# Mutating a minibinder against an AA1-like domain

The binder covers a surface made of two neighboring strands, the glycine-rich turn between them, and several nearby loops. The strands offer exposed backbone and nonpolar side chains, while the loops bring prolines, hydroxyl groups, aromatic rings and an arginine. This surface belongs to an AA1-like domain-containing protein from Chaetomiaceae.

Target sequence: MQFTLVALLGLASLATATAPLEPWQVSRLGTFSPSGRPNSTTISVLNTTISDPNDAVVPAAICVATFEAFEPYPYGDVVYKCSEVPGQLWSLRILEANNGNPSSPTTNFRLEFTQNKGAEGGVFVGAESFHVGDNMSGVCGGSGVCSWGLKAELVPVLVKQALVEVGV

Starting minibinder, 76 residues: MKLKLGVMREGPGFPFLFVIPDEDSSGFLPAELIPLPKDKKRAEELVKKVDEYYEENPDDPDDAAIPITEEEVEKL

Structure prediction before any mutation:
């Protein structure tokens, strides 16, 4: 009888304690690709801003990736640390697109964000797709220098996260 | 409407085409990425045409995109 009461209370507690998390929000994303002409820069840039509405008092993190504008691109191999924010360690990786179109780290890619909230807060991972002609647009000069960013009407882009490790 | 066709280079083997308005401006203009033609020979000829235009006009490196019409873009 006492075991049955504890089990019922435990089930009720689990049902009421498991509110779904709000997705992360990407409020800004910009990329830059150089022309590839002689005497031009060889460096591409990706700059993005992410926030966790589940910790609304914590400011957004800013992530900047710089990489060579030529193969091999840093798909999955490089972890870019983001700006320091209280209680959260953010990083990102640039991943190849999975939409059947050719990947490019400035025009067609995925971003995988990792949020480490410390020993008691856990580690969360989420990824989302970014594609010029879908959720991105931008400008080019005649030389082939291009700058791409999120379409204003689609901001914020939501990133669904999942807990990966507790206490890591 | 008059456009310019350019090549966005992200390293060997993956050029992209883009179009911008053919305007009297040396700045950055709204761009649309377009796929290379599926016919590889035609695609290579377009990329080469843009590269040759740039090489033939070395005194104006900012105008490396070639003139093209909207009708011509639709036929790519």
């Amino acid at each position: 009888m006492q075991f049955t009461l504890v089990a019922l209370l435990g089930l009720a507690s689990l049902a009421t304690a498991t509110a779904p998390l709000e997705p992360w929000q990407v409020s800004r994303l910009g990329t830059f690709s150089p022309s590839g002409r002689p005497n031009s820069t060889t460096i591409s840039v990706l700059n993005t801003t992410i926030s966790d509405p589940n910790d609304a008092v914590v400011p957004a993190a800013i992530c900047v990736a710089t990489f060579e504008a030529f193969e091999p691109y840093p798909y999955g191999d490089v972890v870019y640390k983001c700006s320091e924010v209280p209680g959260q360690l953010w990083s990102l990786r640039i991943l190849e697109a999975n939409n059947g179109n050719p990947s490019s780290p400035t025009t067609n890619f995925r971003l995988e964000f990792t949020q480490n909230k410390g020993a008691e807060g856990g580690v969360f991972v989420g990824a989302e797709s970014f594609h010029v002609g879908d959720n991105m647009s931008g400008v080019c000069g005649g030389s082939g220098v291009c700058s791409w960013g999120l379409k204003a009407e689609l901001v914020p882009v939501l990133v669904k996260q999942a807990l990966v490790e507790v206490g890591v | 409407m008059k456009l310019k066709l350019g090549v966005m280079r992200e390293g060997p083997g993956f050029p992209f085409l883009f179009v911008i308005p053919d305007e009297d401006s040396s700045g950055f203009l709204p761009a649309e990425l377009i796929p290379l033609p599926k016919d590889k020979k035609r695609a290579e000829e377009l990329v080469k045409k843009v590269d040759e235009y740039y090489e033939e006009n070395p005194d104006d490196p900012d105008d490396a995109a070639i003139p093209i019409t909207e009708e011509e873009v639709e036929k790519l």

At the start, binder M8, F18, F28, A31 and L33 cover the patch around target C140, C146 and W148. Binder L29, A31 and A65 form backbone hydrogen bonds with target C140, G138 and G142, respectively, and binder E10 hydrogen-bonds to target S104 and T106.

All structures and changes in binding described here are computed, not measured. Each step mutates the best design so far and is compared with it.

## 1. R9K+F28Y

R9K+F28Y is predicted to be harmless but brings no gain, so the starting design stays. Binder loop position 9 remains positively charged beside target R37. The tyrosine at 28 keeps the phenylalanine's contacts with target V139, C140 and V145 and adds G141. Both swaps largely preserve the local chemistry.

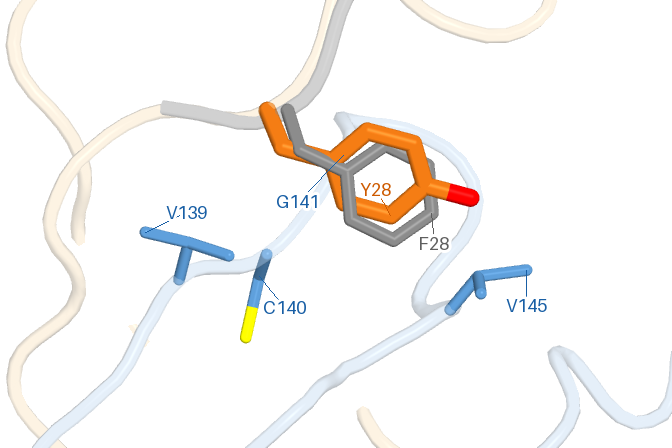
F28Y beside target V139, C140, G141 and V145, with the old side chain gray, the new one orange and target residues blue. The close-ups each come from a single predicted structure, whose polar contacts are dashed; the discussion ignores those that don't recur across predictions.

## 2. R9L+L33K

R9L+L33K is computed to be strongly unfavorable and is dropped. The variant cannot be placed reliably on the target. Binder L33, in a loop, had rested against target T107, V132 and W148, where a charge plausibly fits poorly, but this step cannot separate the two mutations.

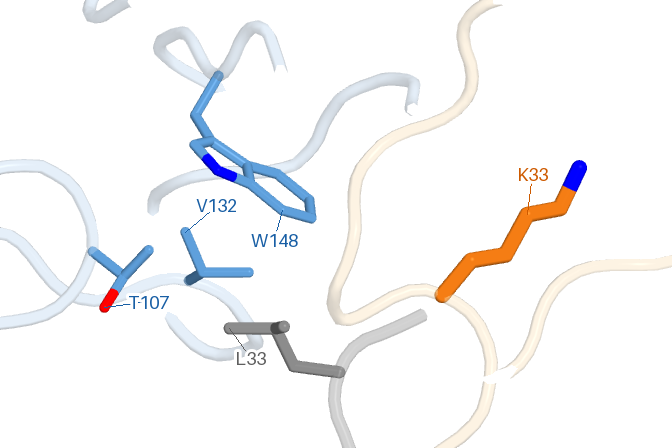
L33K laid onto the earlier design's pose, with target T107, V132 and W148.

## 3. R9Y

R9Y is predicted to be helpful, and the variant becomes the best design so far. The binder arginine sat near the like charge of target R37, whereas the tyrosine lies against target F70. Relief of repulsion and the new aromatic contact may both contribute.

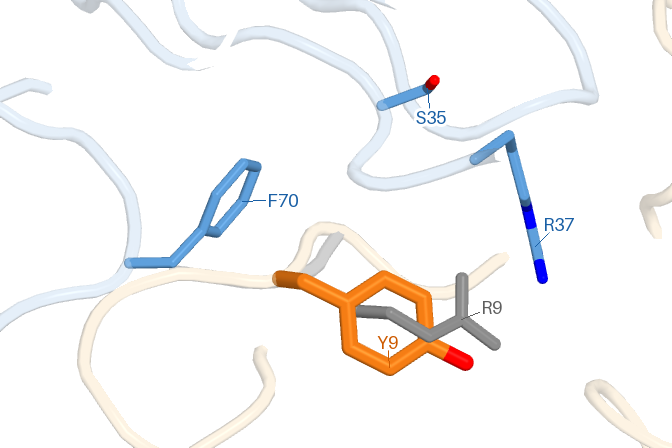
R9Y with target S35, R37 and F70.

## 4. L33K+A65V

L33K+A65V is predicted to be harmful and is not kept. The lysine still touches target V132 but loses T107 and W148, suggesting poorer coverage of that patch. In another binder loop, V65 stays against target G142, but the backbone hydrogen bond passes to binder A64. Either change could carry the cost.

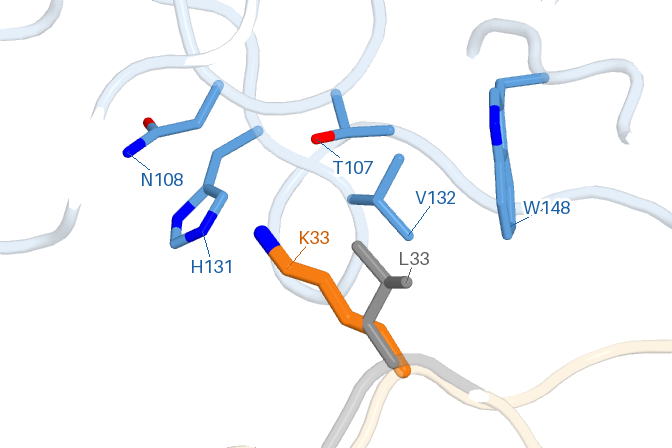
L33K among target T107, N108, H131, V132 and W148.

## 5. I20L

I20L is computed to be unfavorable, so isoleucine stays. On the binder's second strand, I20 only grazes target C140 and G142, while leucine makes fuller contact with C140. That added contact does not explain the result, though isoleucine's greater preference for strands might.

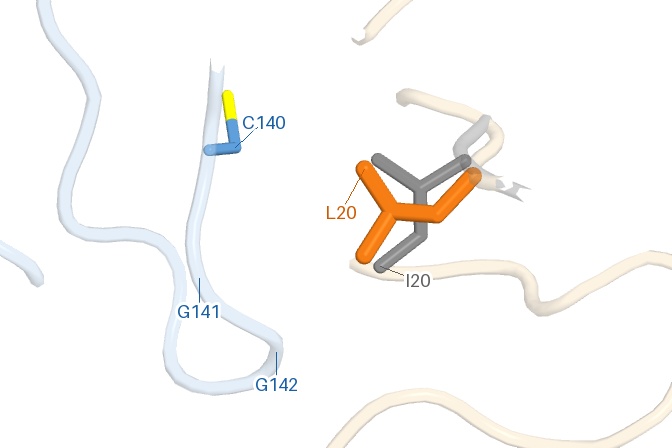
I20L near target C140, G141 and G142.

## 6. P30W

P30W is predicted to be very harmful and is discarded. Both residues merely brush target G138 and V139. Small contact shifts elsewhere offer no clear explanation. Position 30 lies between two binder loop residues that bond to the target backbone, and a bulky ring may be awkward there.

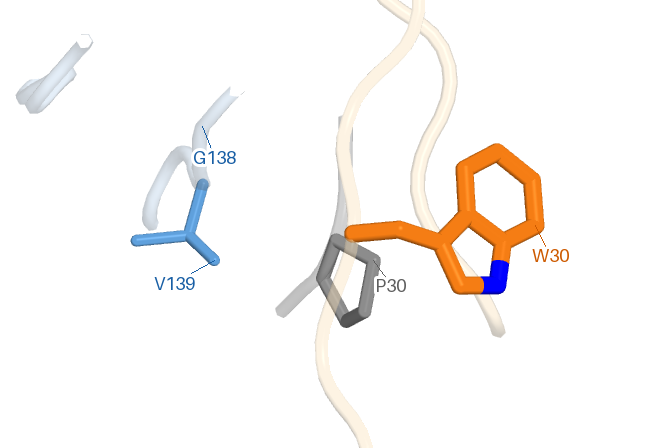
P30W beside target G138 and V139.

## 7. L33M

L33M is computed to be strongly unfavorable, and leucine is retained. Methionine meets the same target residues, T107, V132 and W148, while binder E10 loses its packing against target S104. The unchanged partners suggest that shape matters: branched leucine may fit better than a longer, more flexible chain.

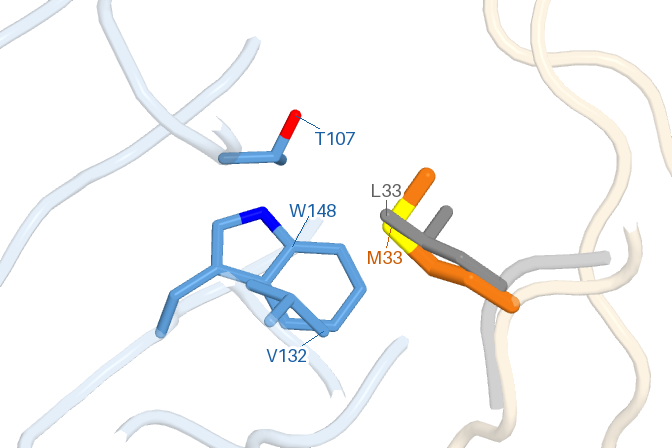
L33M with target T107, V132 and W148.

## 8. L29N+Y54H

L29N+Y54H is predicted to be severely harmful and is set aside, with no dependable model of the complex. Previously, binder L29 bonded through its backbone to target C140, and Y54, on the binder's first helix, leaned on target R37 and P38. Asparagine could unsettle the loop, or histidine could offer too little packing surface.

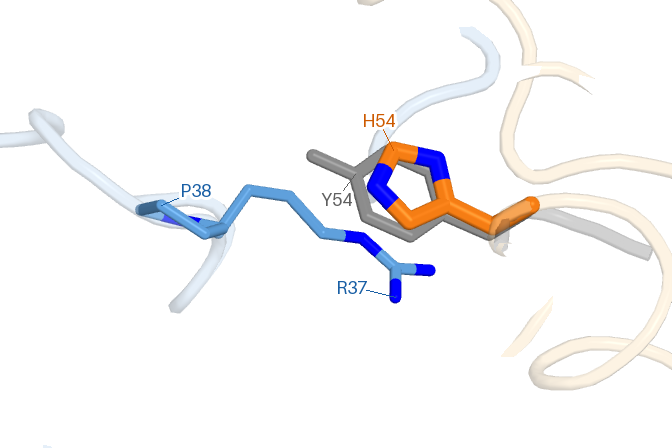
Y54H laid onto the earlier design's pose, with target R37 and P38.

## 9. A64L

A64L is computed to be highly unfavorable and goes no further. The loop alanine makes only glancing contact with target R37, G142 and S143. Leucine presses against S143, while binder E10 shifts its packing from target S104 to Y73. A large nonpolar group may suit this polar turn poorly.

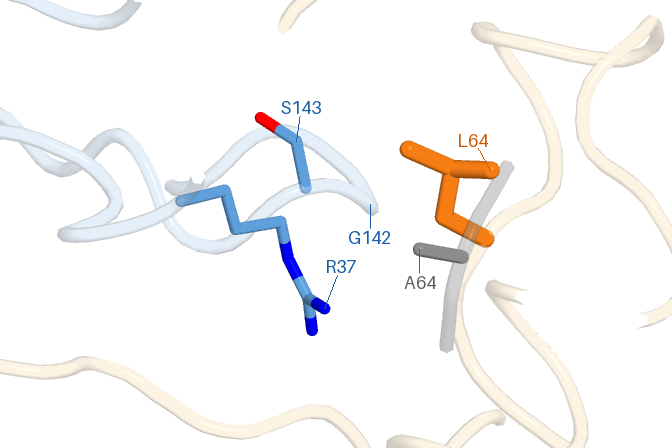
A64L near target R37, G142 and S143.

## 10. P12W+V50Q

P12W+V50Q is predicted to be harmful and is left behind. Binder loop residue P12 had rested on target P72, and helix residue V50 had skimmed target R37. Neither replacement keeps a lasting contact. Binder E10 trades its hydrogen bond with target S104 for one with S44, and binder D51 loses a salt bridge to target R37, so the cost may be distributed.

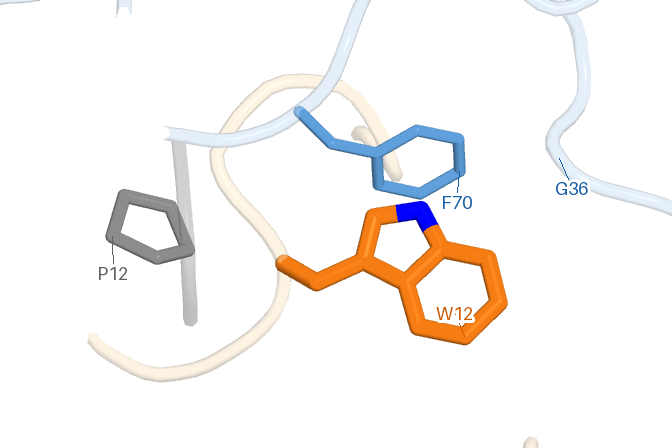
P12W with target G36 and F70, the old binder laid onto the new pose.

## 11. F14M+Y54F

F14M+Y54F is computed to be unfavorable by a wide margin and is rejected. Binder loop position 14 loses its faint contact with target P102, and position 54 keeps target R37 but loses P38. The backbone bond from binder G11 to target A69 also gives way to one with Y73. Neither mutation can be blamed alone.

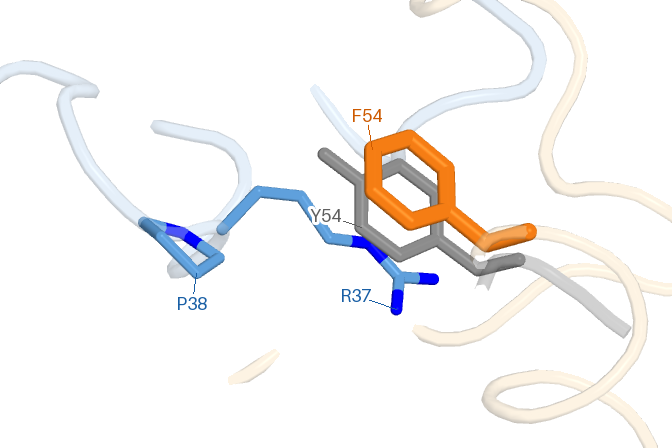
Y54F beside target R37 and P38.

## 12. P30R+L36K

P30R+L36K is computed to be favorable, and both mutations join R9Y in the best design so far. Arginine, like proline, hardly meets target G138 and V139. Binder loop residue L36 had no stable partner, but lysine lies along target P102 and hydrogen-bonds to the backbone of G100. Binder F16 also gains P102.

Lysine's long stem and polar tip appear to suit this loop, although its effect is not isolated. Binder E10 again loses its packing against target S104, so that loss alone is a weak explanation for earlier setbacks.

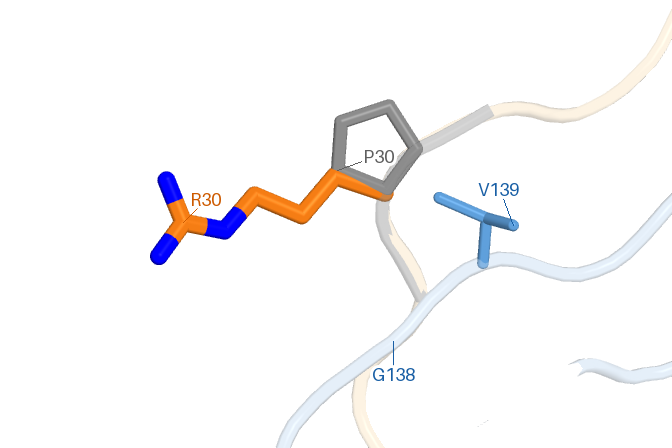
P30R beside target G138 and V139.

## 13. Y9R+A64S

Y9R+A64S is predicted to be helpful and is carried forward. Where alanine made little contact, the small, polar serine hydrogen-bonds to target R37 and forms a backbone bond with G142. Binder S25 gains a backbone bond to G142 too.

The restored binder R9 now lies against target F70, as the tyrosine did. The new bonds are a plausible source of the gain, but the pair does not show whether arginine itself improves on tyrosine.

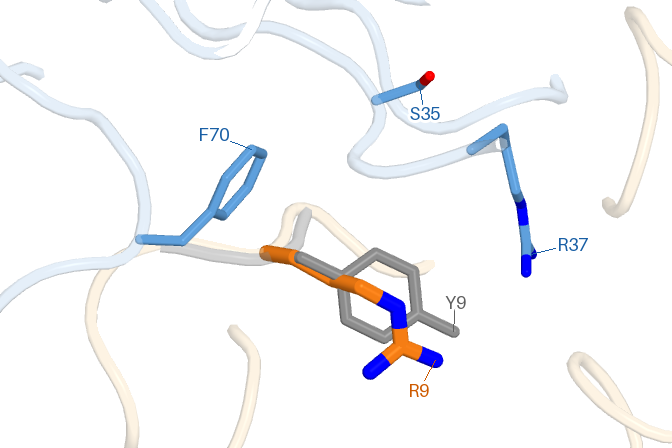
Y9R with target S35, R37 and F70.

## 14. G11D+F16L

G11D+F16L is predicted to be very harmful, and neither mutation is kept. Binder loop position 11 loses its backbone bond to target A69, perhaps because the bond needs glycine's flexibility. On the binder's second strand, F16 had covered target P102 and S104, whereas the smaller leucine scarcely reaches S104 and T107. Binder P12 also loses target P72.

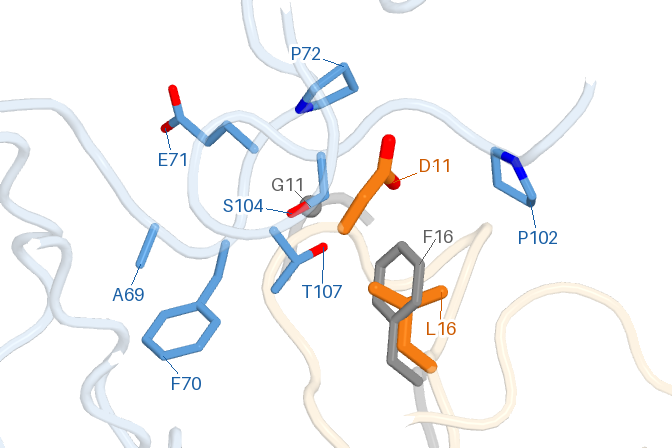
G11D+F16L among target A69, P72, P102, S104 and T107.

## 15. D62Y+S64H

D62Y+S64H is computed to be unfavorable and is dropped. Binder loop position 62 loses its backbone bond to target S143. Histidine rests against target R37 but lacks serine's bonds to R37 and G142, and binder S25 loses its G142 bond as well. Larger side chains may keep the backbone from settling around the turn.

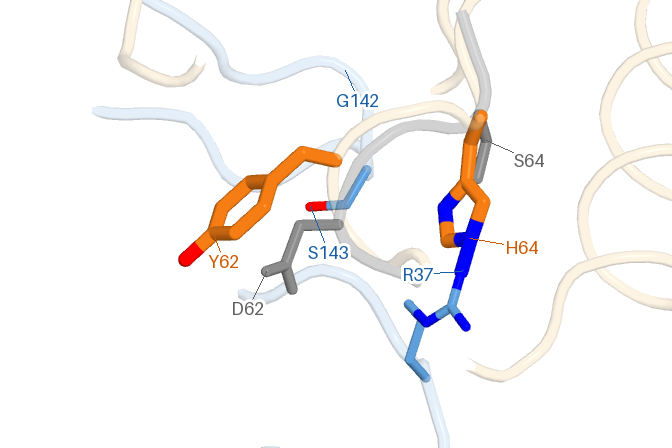
D62Y+S64H near target R37, G142 and S143.

## 16. L33Y+Y54F

L33Y+Y54F is predicted to be severely harmful and is not adopted. No trustworthy bound arrangement emerges. Tyrosine may be too large for leucine's place against target T107, V132 and W148, while binder position 54, previously against target R37, loses its hydroxyl. Their separate effects are unknown.

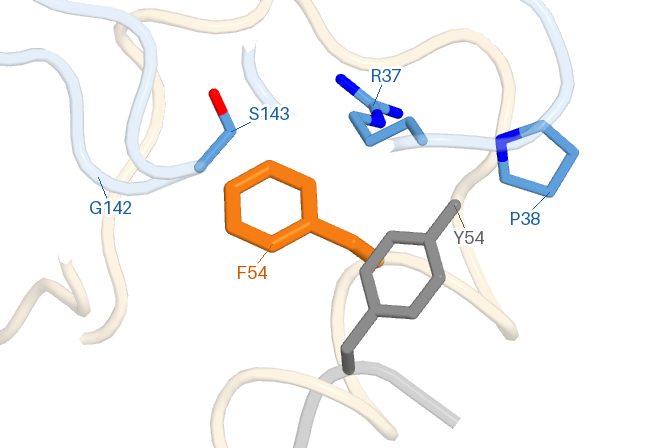
Y54F with target R37, P38, G142 and S143.

## 17. R9K

R9K is computed to be strongly unfavorable, so arginine remains. Lysine loses target F70 and sits near the positive charge of target R37. Binder E10 and G11 also lose their hydrogen bonds to target S104 and A69, respectively.

Arginine's flat guanidinium group may lie against the ring better than lysine's amine. This would fit step 1, where R9 had no such contact to lose and the same swap, paired with F28Y, is predicted to be harmless.

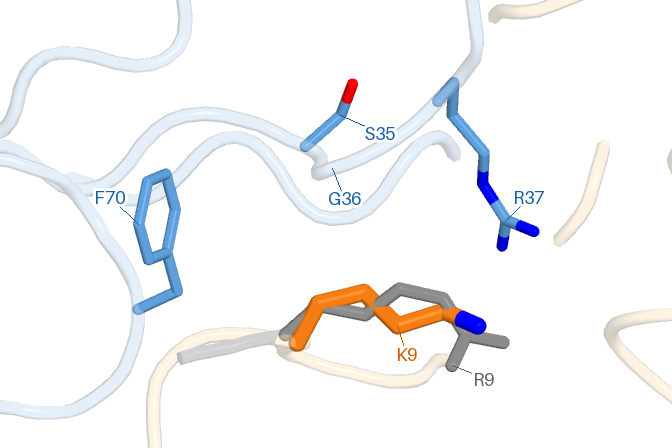
R9K beside target S35, G36, R37 and F70.

## 18. E10K+A31D

E10K+A31D is predicted to be highly harmful and is discarded. The binder's placement becomes uncertain, so only the old contacts offer clues. Binder E10 had hydrogen-bonded to target S104 and T106, and lysine cannot replace it as an acceptor. Binder A31 had nestled against target V139, C140 and W148, where burying an aspartate would probably be costly.

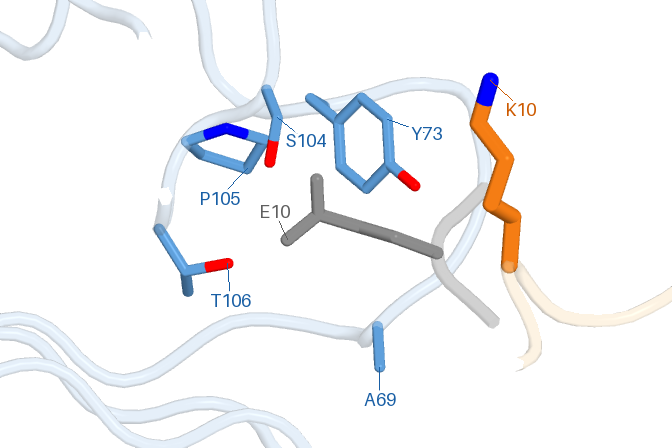
E10K among target A69, Y73, S104, P105 and T106.

## The final design and what the target wants

The best design overall comes from step 13: MKLKLGVMREGPGFPFLFVIPDEDSSGFLRAELIPKPKDKKRAEELVKKVDEYYEENPDDPDDSAIPITEEEVEKL

It differs from the start by P30R+L36K+A64S, since position 9 has returned to arginine. Together these mutations are computed to be strongly favorable, and the interface is modelled with confidence. In this model, binder R30 also hydrogen-bonds to target S137.

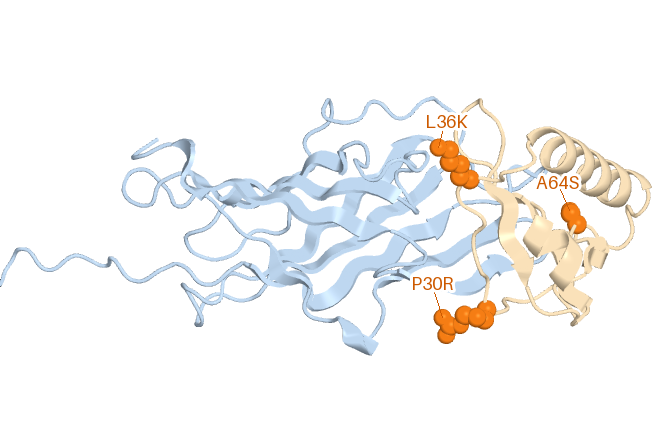
The whole final complex, with the target pale blue, the binder pale orange and the side chains of P30R+L36K+A64S as orange spheres.

The predictions favor a closely fitted nonpolar center over the target's strands, supplied by binder M8, F18, F28, A31 and L33. Leucine is preferred at 33, even over methionine, while 28 appears to accept tyrosine. M8 and F18 are untested. Backbone hydrogen bonds run alongside, from binder L29 and A31 to target C140 and G138, and from binder S25, D62, S64 and A65 to the target's G142–S143 turn.

Around that center, the favored binder has a small polar residue at 64, long basic side chains at 30 and 36, isoleucine at 20, and arginine or tyrosine at 9 lying against target F70. It also keeps acidic E10, flexible G11, compact P12, and aromatic F16 and Y54. Many of these preferences rest on paired mutations and are therefore tentative.

The predictions argue against charge at binder 31 or 33, bulk at 64, tryptophan at 30, and lysine at 9 once that position engages target F70. They favor keeping the central fit and backbone bonds intact while adding polar contacts around the rim.